The target is the endoribonuclease YoeB, the RNA-cleaving toxin of a bacterial toxin-antitoxin pair. The binder is a nanobody, numbered sequentially along its chain rather than by an antibody scheme.

Target sequence: MIKAWSDDAWDDYLYWHEQGNKSNIKKINKLIKDIDRSPFAGLGKPEPLKHDLSGKWSRRITDEHRLIYRVENETIFIYSAKDHY

Starting nanobody: QVQLVESGGGSVQAGGSLRLSCAASGVSFGDSNVGWFRQAPGKQREFVAAILRDGSSIYYADSVKGRFTITRDNAKNTMYLQMDSLKPEDTAVYYCNAATKLSPDIRIEYWGQGTQVTVSS

Predicted complex (target, then binder):
């Protein structure tokens, strides 16, 4: 699938690179690959989100951090890759 | 169509310098988050450097800070990576990366084909 990033998500991704947090970078890359294989089931306990985030999904990067995404028309839209709600 | 074409790769002795270029067509770098990644044999692709679309937010991997400099020439639609004090560990294929505007706050990611950098002891 094609990857599209919100400005916030791209900033989150670069934050992990700047911090040298290889574990979080590897997990994010692995989650994106698994979303490509299976958009709504698999690694990171995929959950549908509600309210103002309806239509988006969450996967766990760590206990503290989540990958927030949506899949549409062979594109993965990444909205956040740090913190969680 | 968006195309990113890297050039300037090659072989150099340790301590030497190279300058990589990435020329873009089908997209303006001034509206893009742009950067360099690299992949050594048997390793995962790793981040090297980036300039965000505002032109003032610049990021470097710890392993290259103080040795590499990323710049952007929006008039030529070209991005550069000046690589100084090169080490054998810098040996990799270097990839140009750009995230270009799809909608107001969403950018779609593109990659170049890569250019080989080899640093000999």
């Amino acid at each position: 699938m094609i990857k599209a990033w919100s400005d916030d998500a791209w900033d989150d991704y670069l934050y992990w690179h700047e911090q040298g947090n290889k574990s979080n970078i590897k997990k994010i890359n692995k989650l994106i690959k698994d979303i490509d294989r299976s958009p709504f089931a698999g690694l990171g306990k995929p959950e549908p989100l509600k309210h103002d985030l309806s239509g988006k999904w969450s996967r766990r990067i760590t206990d503290e951090h989540r990958l927030i995404y949506r899949v549409e028309n062979e594109t993965i839209f990444i909205y956040s890759a740090k913190d969680h709600y | 169509q968006v195309q990113l074409v890297e050039s300037g790769g090659g072989s150099v002795q340790a301590g030497g310098s190279l300058r990589l270029s990435c020329a873009a067509s089908g997209v303006s770098f001034g509206d893009s988050n742009v950067g360099w990644f690299r992949q050594a044999p048997g390793k995962q692709r790793e981040f090297v450097a980036a300039i965000l679309r505002d032109g003032s937010s610049i990021y470097y991997a710890d392993s290259v800070k103080g040795r590499f400099t990323i710049t952007r020439d929006n008039a030529k639609n070209t991005m550069y990576l000046q690589m100084d004090s090169l080490k054998p560990e810098d040996t990799a294929v270097y990839y140009c990366n750009a995230a270009t505007k799809l909608s107001p706050d969403i950018r779609i990611e593109y990659w170049g084909q890569g250019t080989q950098v080899t640093v000999s002891s």

The site on the target combines strand residues, including I2 through S6, F77 and Y79, with a helical surface carrying D7, W10, D11, Y13, L14, H17 and E18. The nanobody's CDR3 loop runs along the target's first strand, while CDR1, CDR2 and the framework face the helix. All structures here are predicted, and every verdict on binding is computed from them rather than measured.

Each mutant is compared with the parent sequence, the best design so far. Swaps are always in the binder, and the partners they touch belong to the target.

What happens with A to F at position 50, R to Q at 107 and E to I at 109? In CDR2, A50 grazes target L14. In CDR3, R107 and E109 make backbone hydrogen bonds to W5 and K3 and salt bridges to D7 and K3, respectively.

Result: Predicted affinity falls sharply, and the mutant cannot be placed reliably on the target. Removing both charges may matter, as may crowding at 50.

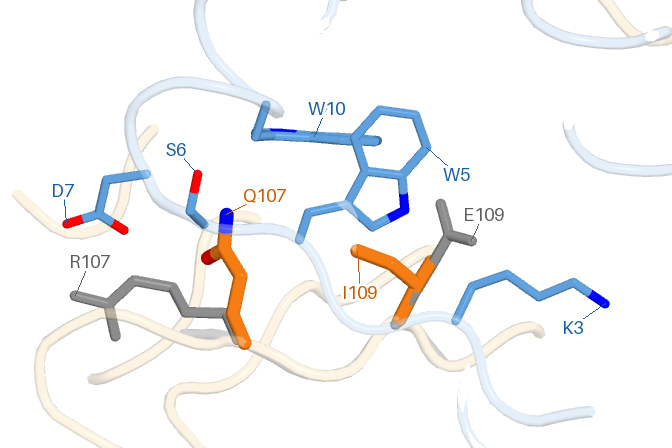
R to Q at 107 and E to I at 109 near target K3, W5 and D7, with old side chains gray, new ones orange and target residues blue. Each close-up shows one of several predicted models, with close polar atoms joined by dashes; the text follows the consensus of the predictions, so the two can differ.

How does the binder fare with A to V at position 50, L to I at 52, D to L at 105 and E to D at 109? A50 and L52 meet target L14, D105 hydrogen-bonds to D7 through the backbone, and E109 pairs with K3.

Result: It comes out far behind in the prediction, with an uncertain placement. Aspartate keeps the charge at 109 but shortens its reach, one of several possible causes.

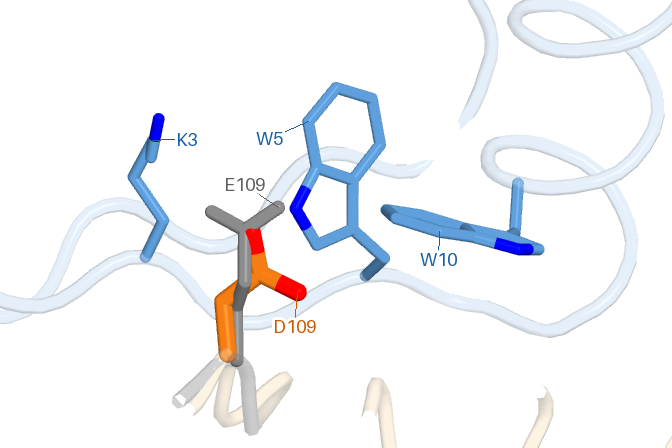
E to D at 109, overlaid on the earlier design's pose, near target K3, W5 and W10.

What does I to W at position 108 do? This CDR3 isoleucine rests against target I2.

Result: Predicted binding is greatly reduced, and no dependable complex emerges. Tryptophan is probably too bulky for this spot beside the target's strand.

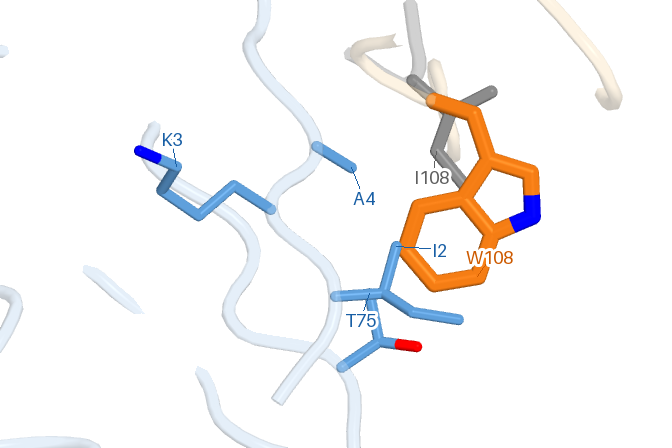
I to W at 108, overlaid on the earlier design's pose, near target I2, K3, A4 and T75.

What follows from A to G at position 50, L to F at 52, N to M at 97 and D to G at 105? A50 and L52 face target L14, N97 in CDR3 brushes W10, and D105 bonds to the backbone of D7.

Result: The mutant is far inferior by the score. Its position on the target is unresolved, so contacts cannot say which swap is responsible.

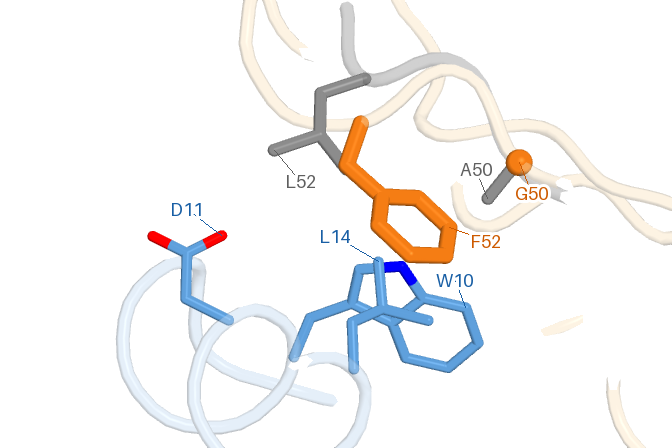
L to F at 52 and A to G at 50, overlaid on the earlier design's pose, near target W10, D11 and L14.

What about L to K at position 52, S to I at 103, D to G at 105 and I to L at 108? L52 touches target L14, S103 has no lasting partner, D105 bonds to D7, and I108 touches I2.

Result: Predicted affinity drops steeply, and the binder finds no clear seat. A group loss like this does not show that each swap is harmful.

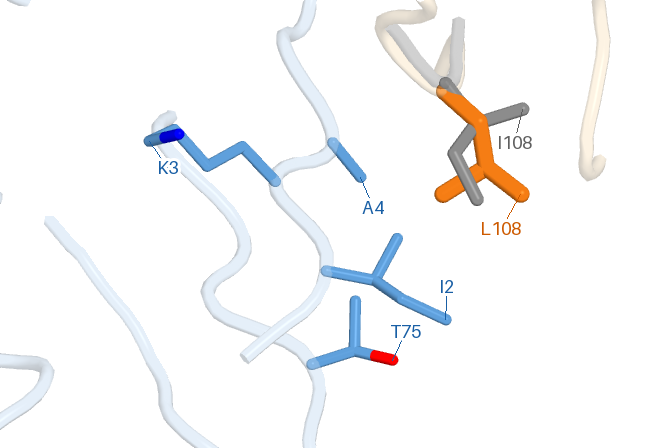
I to L at 108 near target I2, K3, A4 and T75.

How does E to Q at position 109 perform alone? E109 lies against target K3 and W5, holding K3 by a backbone hydrogen bond and a salt bridge.

Result: The mutant finishes far behind in the prediction, without a trustworthy docking. Glutamine has nearly the same shape but no charge, which suggests that this particular parent leans on the salt bridge.

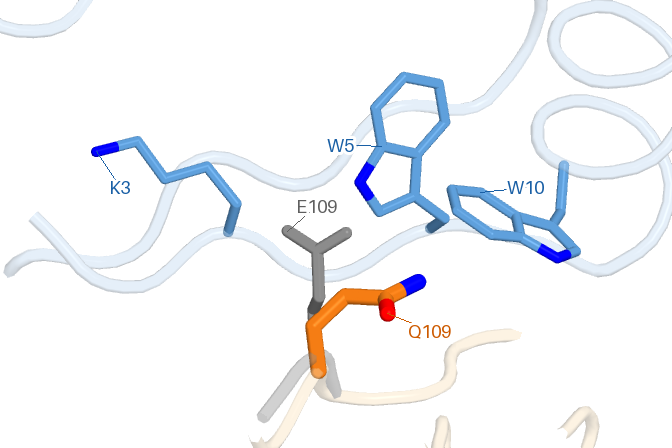
E to Q at 109 near target K3, W5 and W10.

What if E to Q at position 109 comes with N to D at 33 and L to I at 102? Besides E109's hold on target K3, N33 in CDR1 contacts W10, and L102 in CDR3 skims F77.

Result: Predicted binding is again much reduced, and the arrangement is uncertain. The swap at 109 could account for this, so little is learned about the other two.

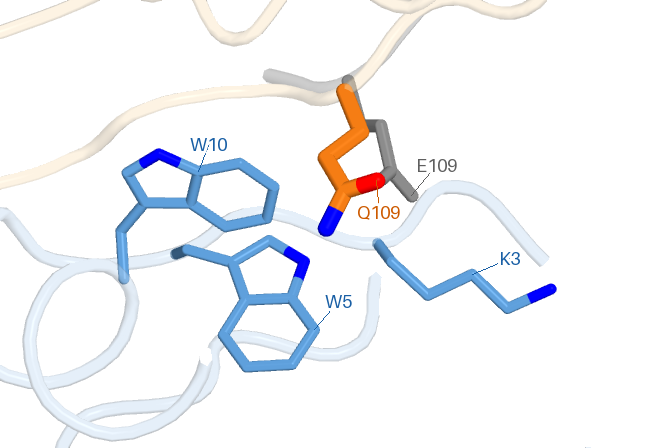
E to Q at 109 beside target K3, W5 and W10.

Does S to E at position 103 make a difference? This CDR3 serine has no consistent contact with the target.

Result: Predicted affinity is about the same. E103 finds no partner either, which probably explains the indifference, although binder D105 now sits near the like-charged target D7. The swap is not kept.

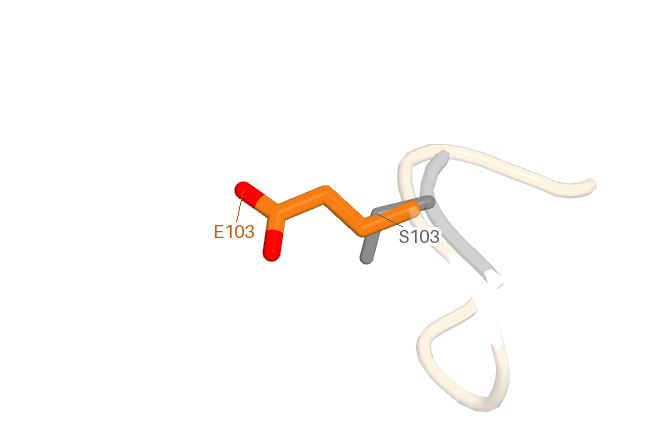
S to E at 103, with no target residue close enough to draw.

What does L to K at position 52 do by itself? The CDR2 leucine lies against L14 on the target's helix.

Result: Predicted affinity rises greatly, and this mutant becomes the parent sequence. K52 still touches L14 and adds a salt bridge to target D11. Lysine likely suits the spot because its hydrocarbon stem can cover a nonpolar residue while its charged tip reaches an acid. Elsewhere, binder E109 gains a hydrogen bond to W5, and binder F37 loses contact with Y13. The same swap was part of an earlier losing group, which hid its value.

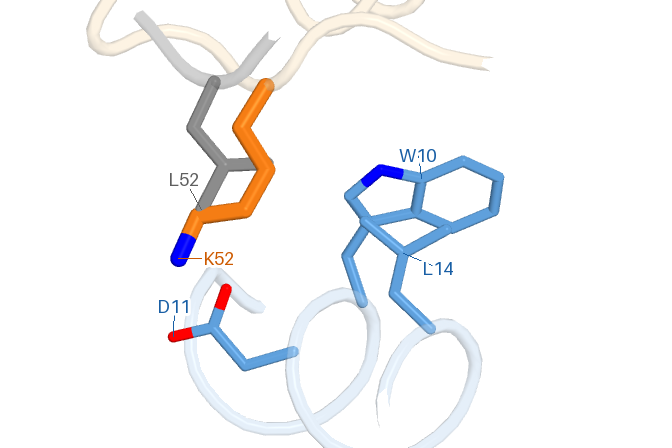
L to K at 52 near target W10, D11 and L14.

How does the new parent respond to D to G at position 105? D105 makes a backbone hydrogen bond with target D7.

Result: By the score, the mutant is far inferior. G105 keeps the bond and binder L102 settles against F77, but binder R53 in CDR2 loses its contact with D7 and its salt bridges to D7 and D11. In this background, a more flexible CDR3 may unsettle that nearby charge network.

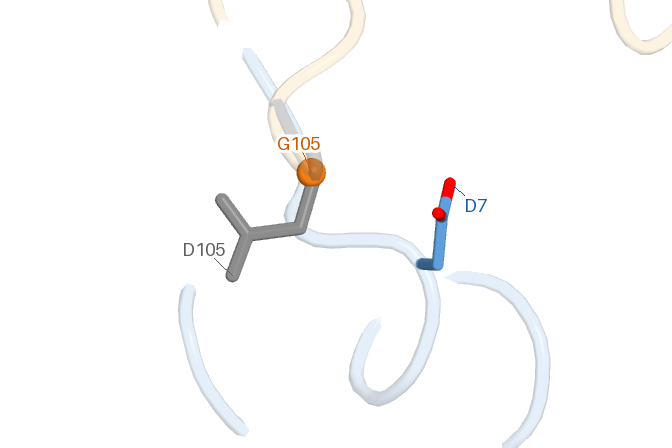
D to G at 105 near target D7.

What comes of R to M at position 107? R107 bonds to the backbone of target W5 and forms a salt bridge with D7.

Result: Predicted binding is heavily reduced, leaving no credible model of the complex. Methionine is long but neutral, so the missing attraction to D7 is the likely cause.

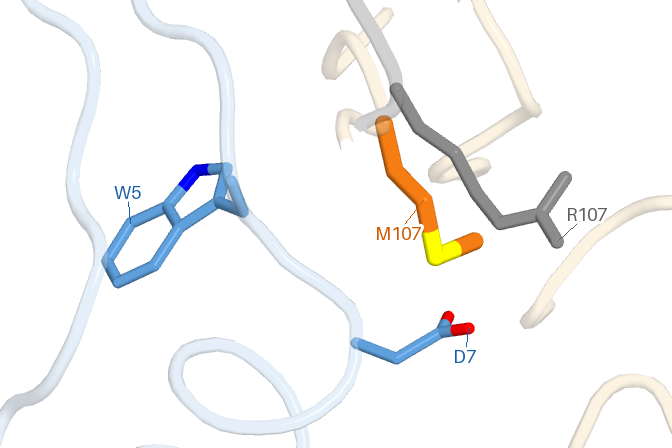
R to M at 107 near target W5 and D7.

What is the effect of N to D at position 33, R to S at 53, L to A at 102 and I to L at 108? N33 touches target W10, R53 pairs with D7 and D11, L102 grazes F77, and I108 meets I2.

Result: This mutant lands far behind in the prediction and cannot be positioned with confidence. Serine cannot replace arginine's salt bridges, a plausible explanation that is not tested alone.

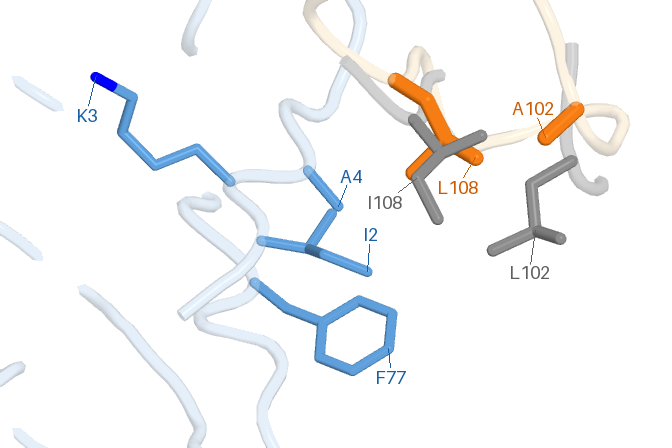
I to L at 108 and L to A at 102 near target I2, K3, A4 and F77.

Where do N to D at position 33, A to L at 99 and E to Q at 109 lead? N33 contacts target W10, and A99 in CDR3 has no steady partner. E109 salt-bridges to K3 and hydrogen-bonds to K3 and W5.

Result: Predicted binding is improved, and all three swaps enter the parent sequence. L99 nestles against target W5 and W10. Q109 gives up the salt bridge but keeps the hydrogen bonds and lies against K3 and W5. D33 still touches W10, though near the like-charged D7, and binder I108 loosens from I2.

Leucine against the tryptophans is an appealing explanation, but no mutant isolates it. Since Q109 fared badly before, K52 or L99 may make the charge at 109 dispensable.

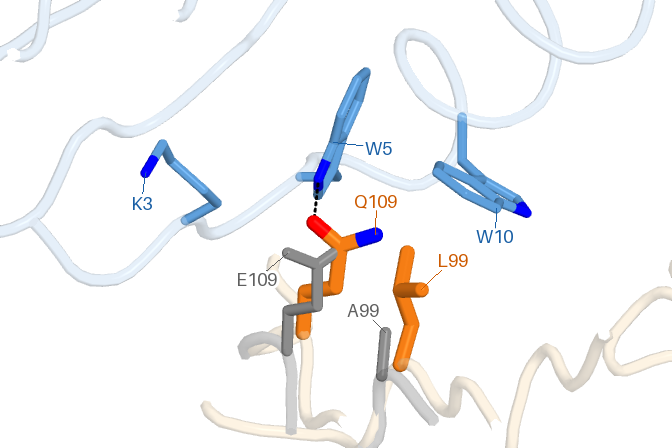
E to Q at 109 and A to L at 99 near target K3, W5 and W10.

What happens with L to D at position 99, L to Y at 102, I to R at 106 and R to M at 107? L99 touches target W5 and W10, L102 brushes F77, I106 sits against S6, F77 and Y79, and R107 pairs with D7.

Result: Predicted affinity plunges, and the placement becomes unreliable. Charges on aromatic patches are probably costly, and M107 has already lost on its own.

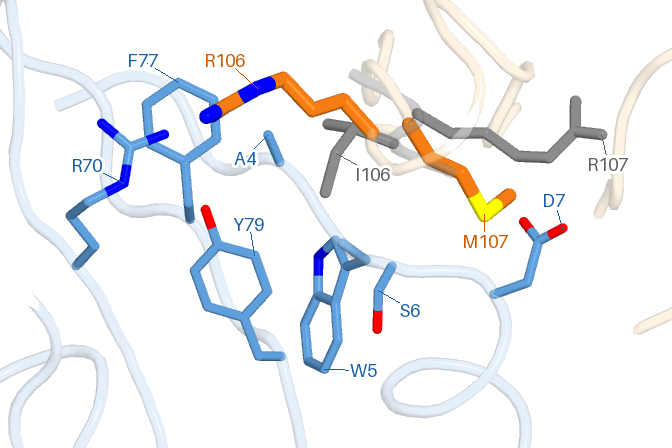
I to R at 106 and R to M at 107, overlaid on the earlier design's pose, near target W5, S6, D7, F77 and Y79.

How do R to S at position 53, Y to N at 59, L to Q at 99 and D to E at 105 work together? R53 pairs with target D7 and D11, Y59 in CDR2 covers L14 and E18, L99 meets W5 and W10, and D105 bonds to D7.

Result: The mutant is far inferior by the score, with no settled binding mode. Losing both charge pairing and nonpolar surface may be too much at once.

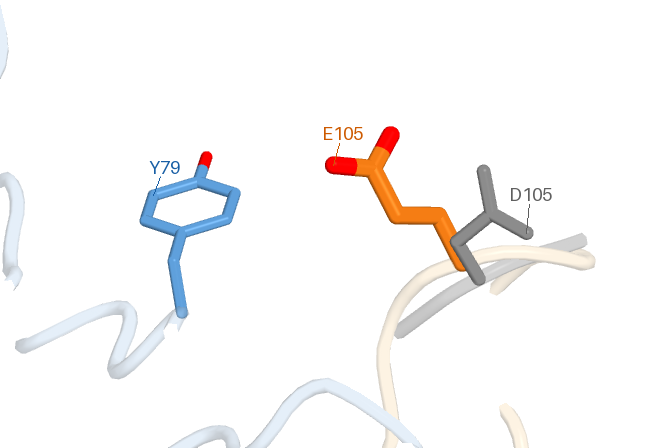
D to E at 105 near target Y79.

What does I to L at position 108 do alone? In this parent, I108 only lightly touches target I2, K3 and A4.

Result: Predicted binding is essentially unchanged, and the parent stays. L108 sits more closely against I2 and A4. Unlike tryptophan, a side chain of isoleucine's size seems to fit.

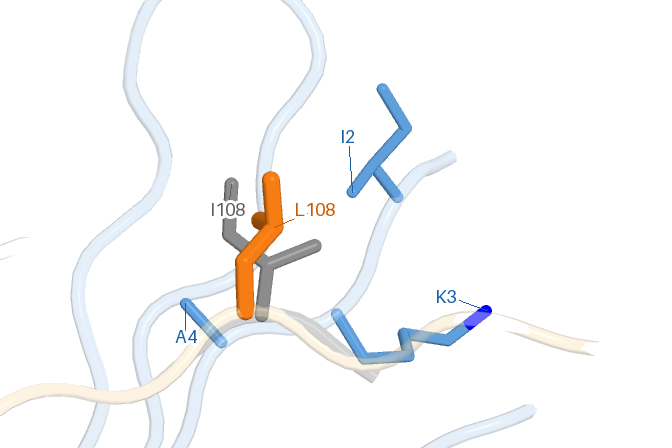
I to L at 108 near target I2, K3 and A4.

What about A to I at position 50, D to Y at 105 and I to T at 108? A50 skims target L14, D105 bonds to D7, and I108 grazes I2, K3 and A4.

Result: The mutant comes out far behind in the prediction, its docking in doubt. Added bulk at 50 or 105, or polarity at 108, could each contribute.

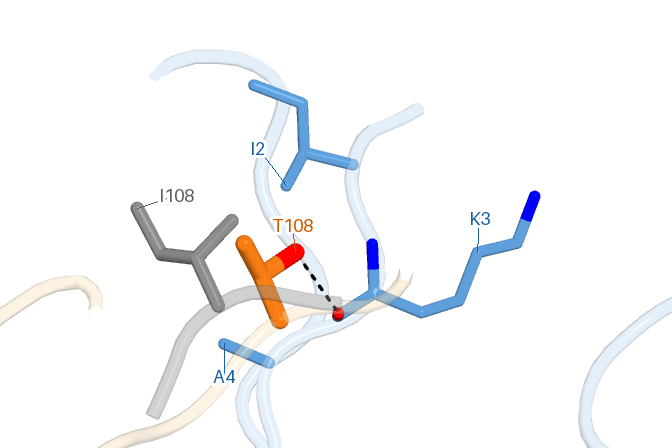
I to T at 108 near target I2, K3 and A4.

Does L to I at position 102 matter? L102 makes only glancing contact with target F77.

Result: Predicted affinity holds about level, and the swap is not adopted. I102 has no lasting partner, so the old contact probably contributes little.

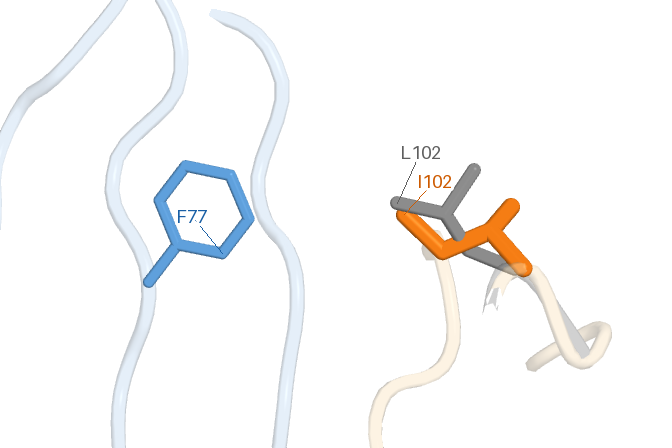
L to I at 102 near target F77.

What comes of D to G at position 54, L to I at 102, D to G at 105 and I to L at 108? D54 in CDR2 has no steady partner, L102 brushes target F77, D105 bonds to D7, and I108 grazes I2, K3 and A4.

Result: The mutant comes out ahead in the prediction, and all four swaps are kept. G105 preserves the backbone bond, L108 lies against I2 and A4, and G54 and I102 make no consistent contact. Binder K52 leaves L14 but still pairs with D11.

The contacts do not readily explain the gain. The swaps at 102 and 108 were neutral alone, and G105 lost badly in an earlier parent. Removing two acids near an acidic target surface may help, and this time binder R53 keeps its salt bridges.

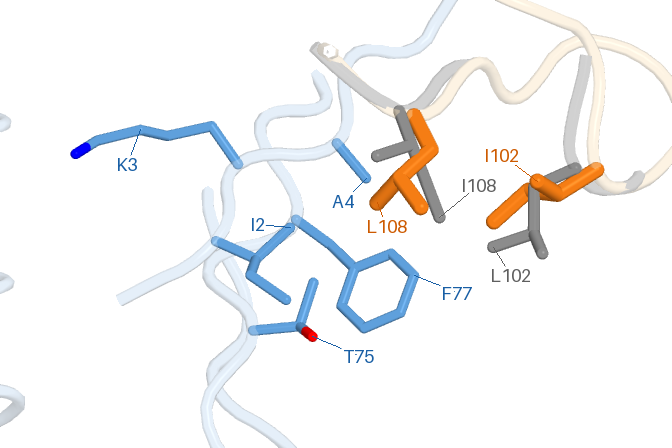
I to L at 108 and L to I at 102 near target I2, K3, A4, T75 and F77.

This last mutant is the overall best, far superior to the start by the score and with a confidently predicted interface. It carries the new residues D33, K52, G54, L99, I102, G105, L108 and Q109.

Final nanobody: QVQLVESGGGSVQAGGSLRLSCAASGVSFGDSDVGWFRQAPGKQREFVAAIKRGGSSIYYADSVKGRFTITRDNAKNTMYLQMDSLKPEDTAVYYCNALTKISPGIRLQYWGQGTQVTVSS

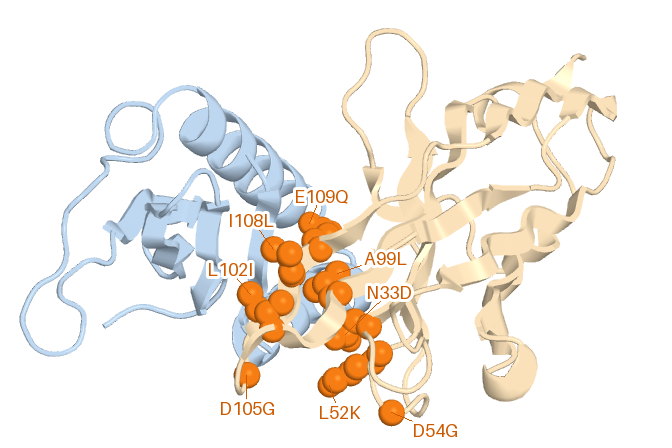
The whole final complex, with the target pale blue, the binder pale orange and side chains that differ from the start as orange spheres.

The predictions favor a binder that lays CDR3 along the target's first strand, with backbone hydrogen bonds from positions 105, 107 and 109 to target D7, W5 and K3. They also favor positive side chains facing target D7 and D11. Single swaps support K52 and R107, while the case for R53 is less direct.

Nonpolar contacts complete the modelled interface. Binder L99 meets target W5 and W10, F37 meets W10, I106 meets F77 and Y79, and F47 and Y59 cover L14. Position 108 suits leucine or isoleucine, while 102 and 103 tolerate the single swaps tried.

The predictions argue against great bulk at 108 and against losing the charge at 107. On evidence from grouped swaps only, they also discourage removing R53, replacing A50, or putting polar or charged residues at 99 and 106. Glycine at 105 and glutamine at 109 appear in both winning and losing mutants, so each needs judging in the sequence around it.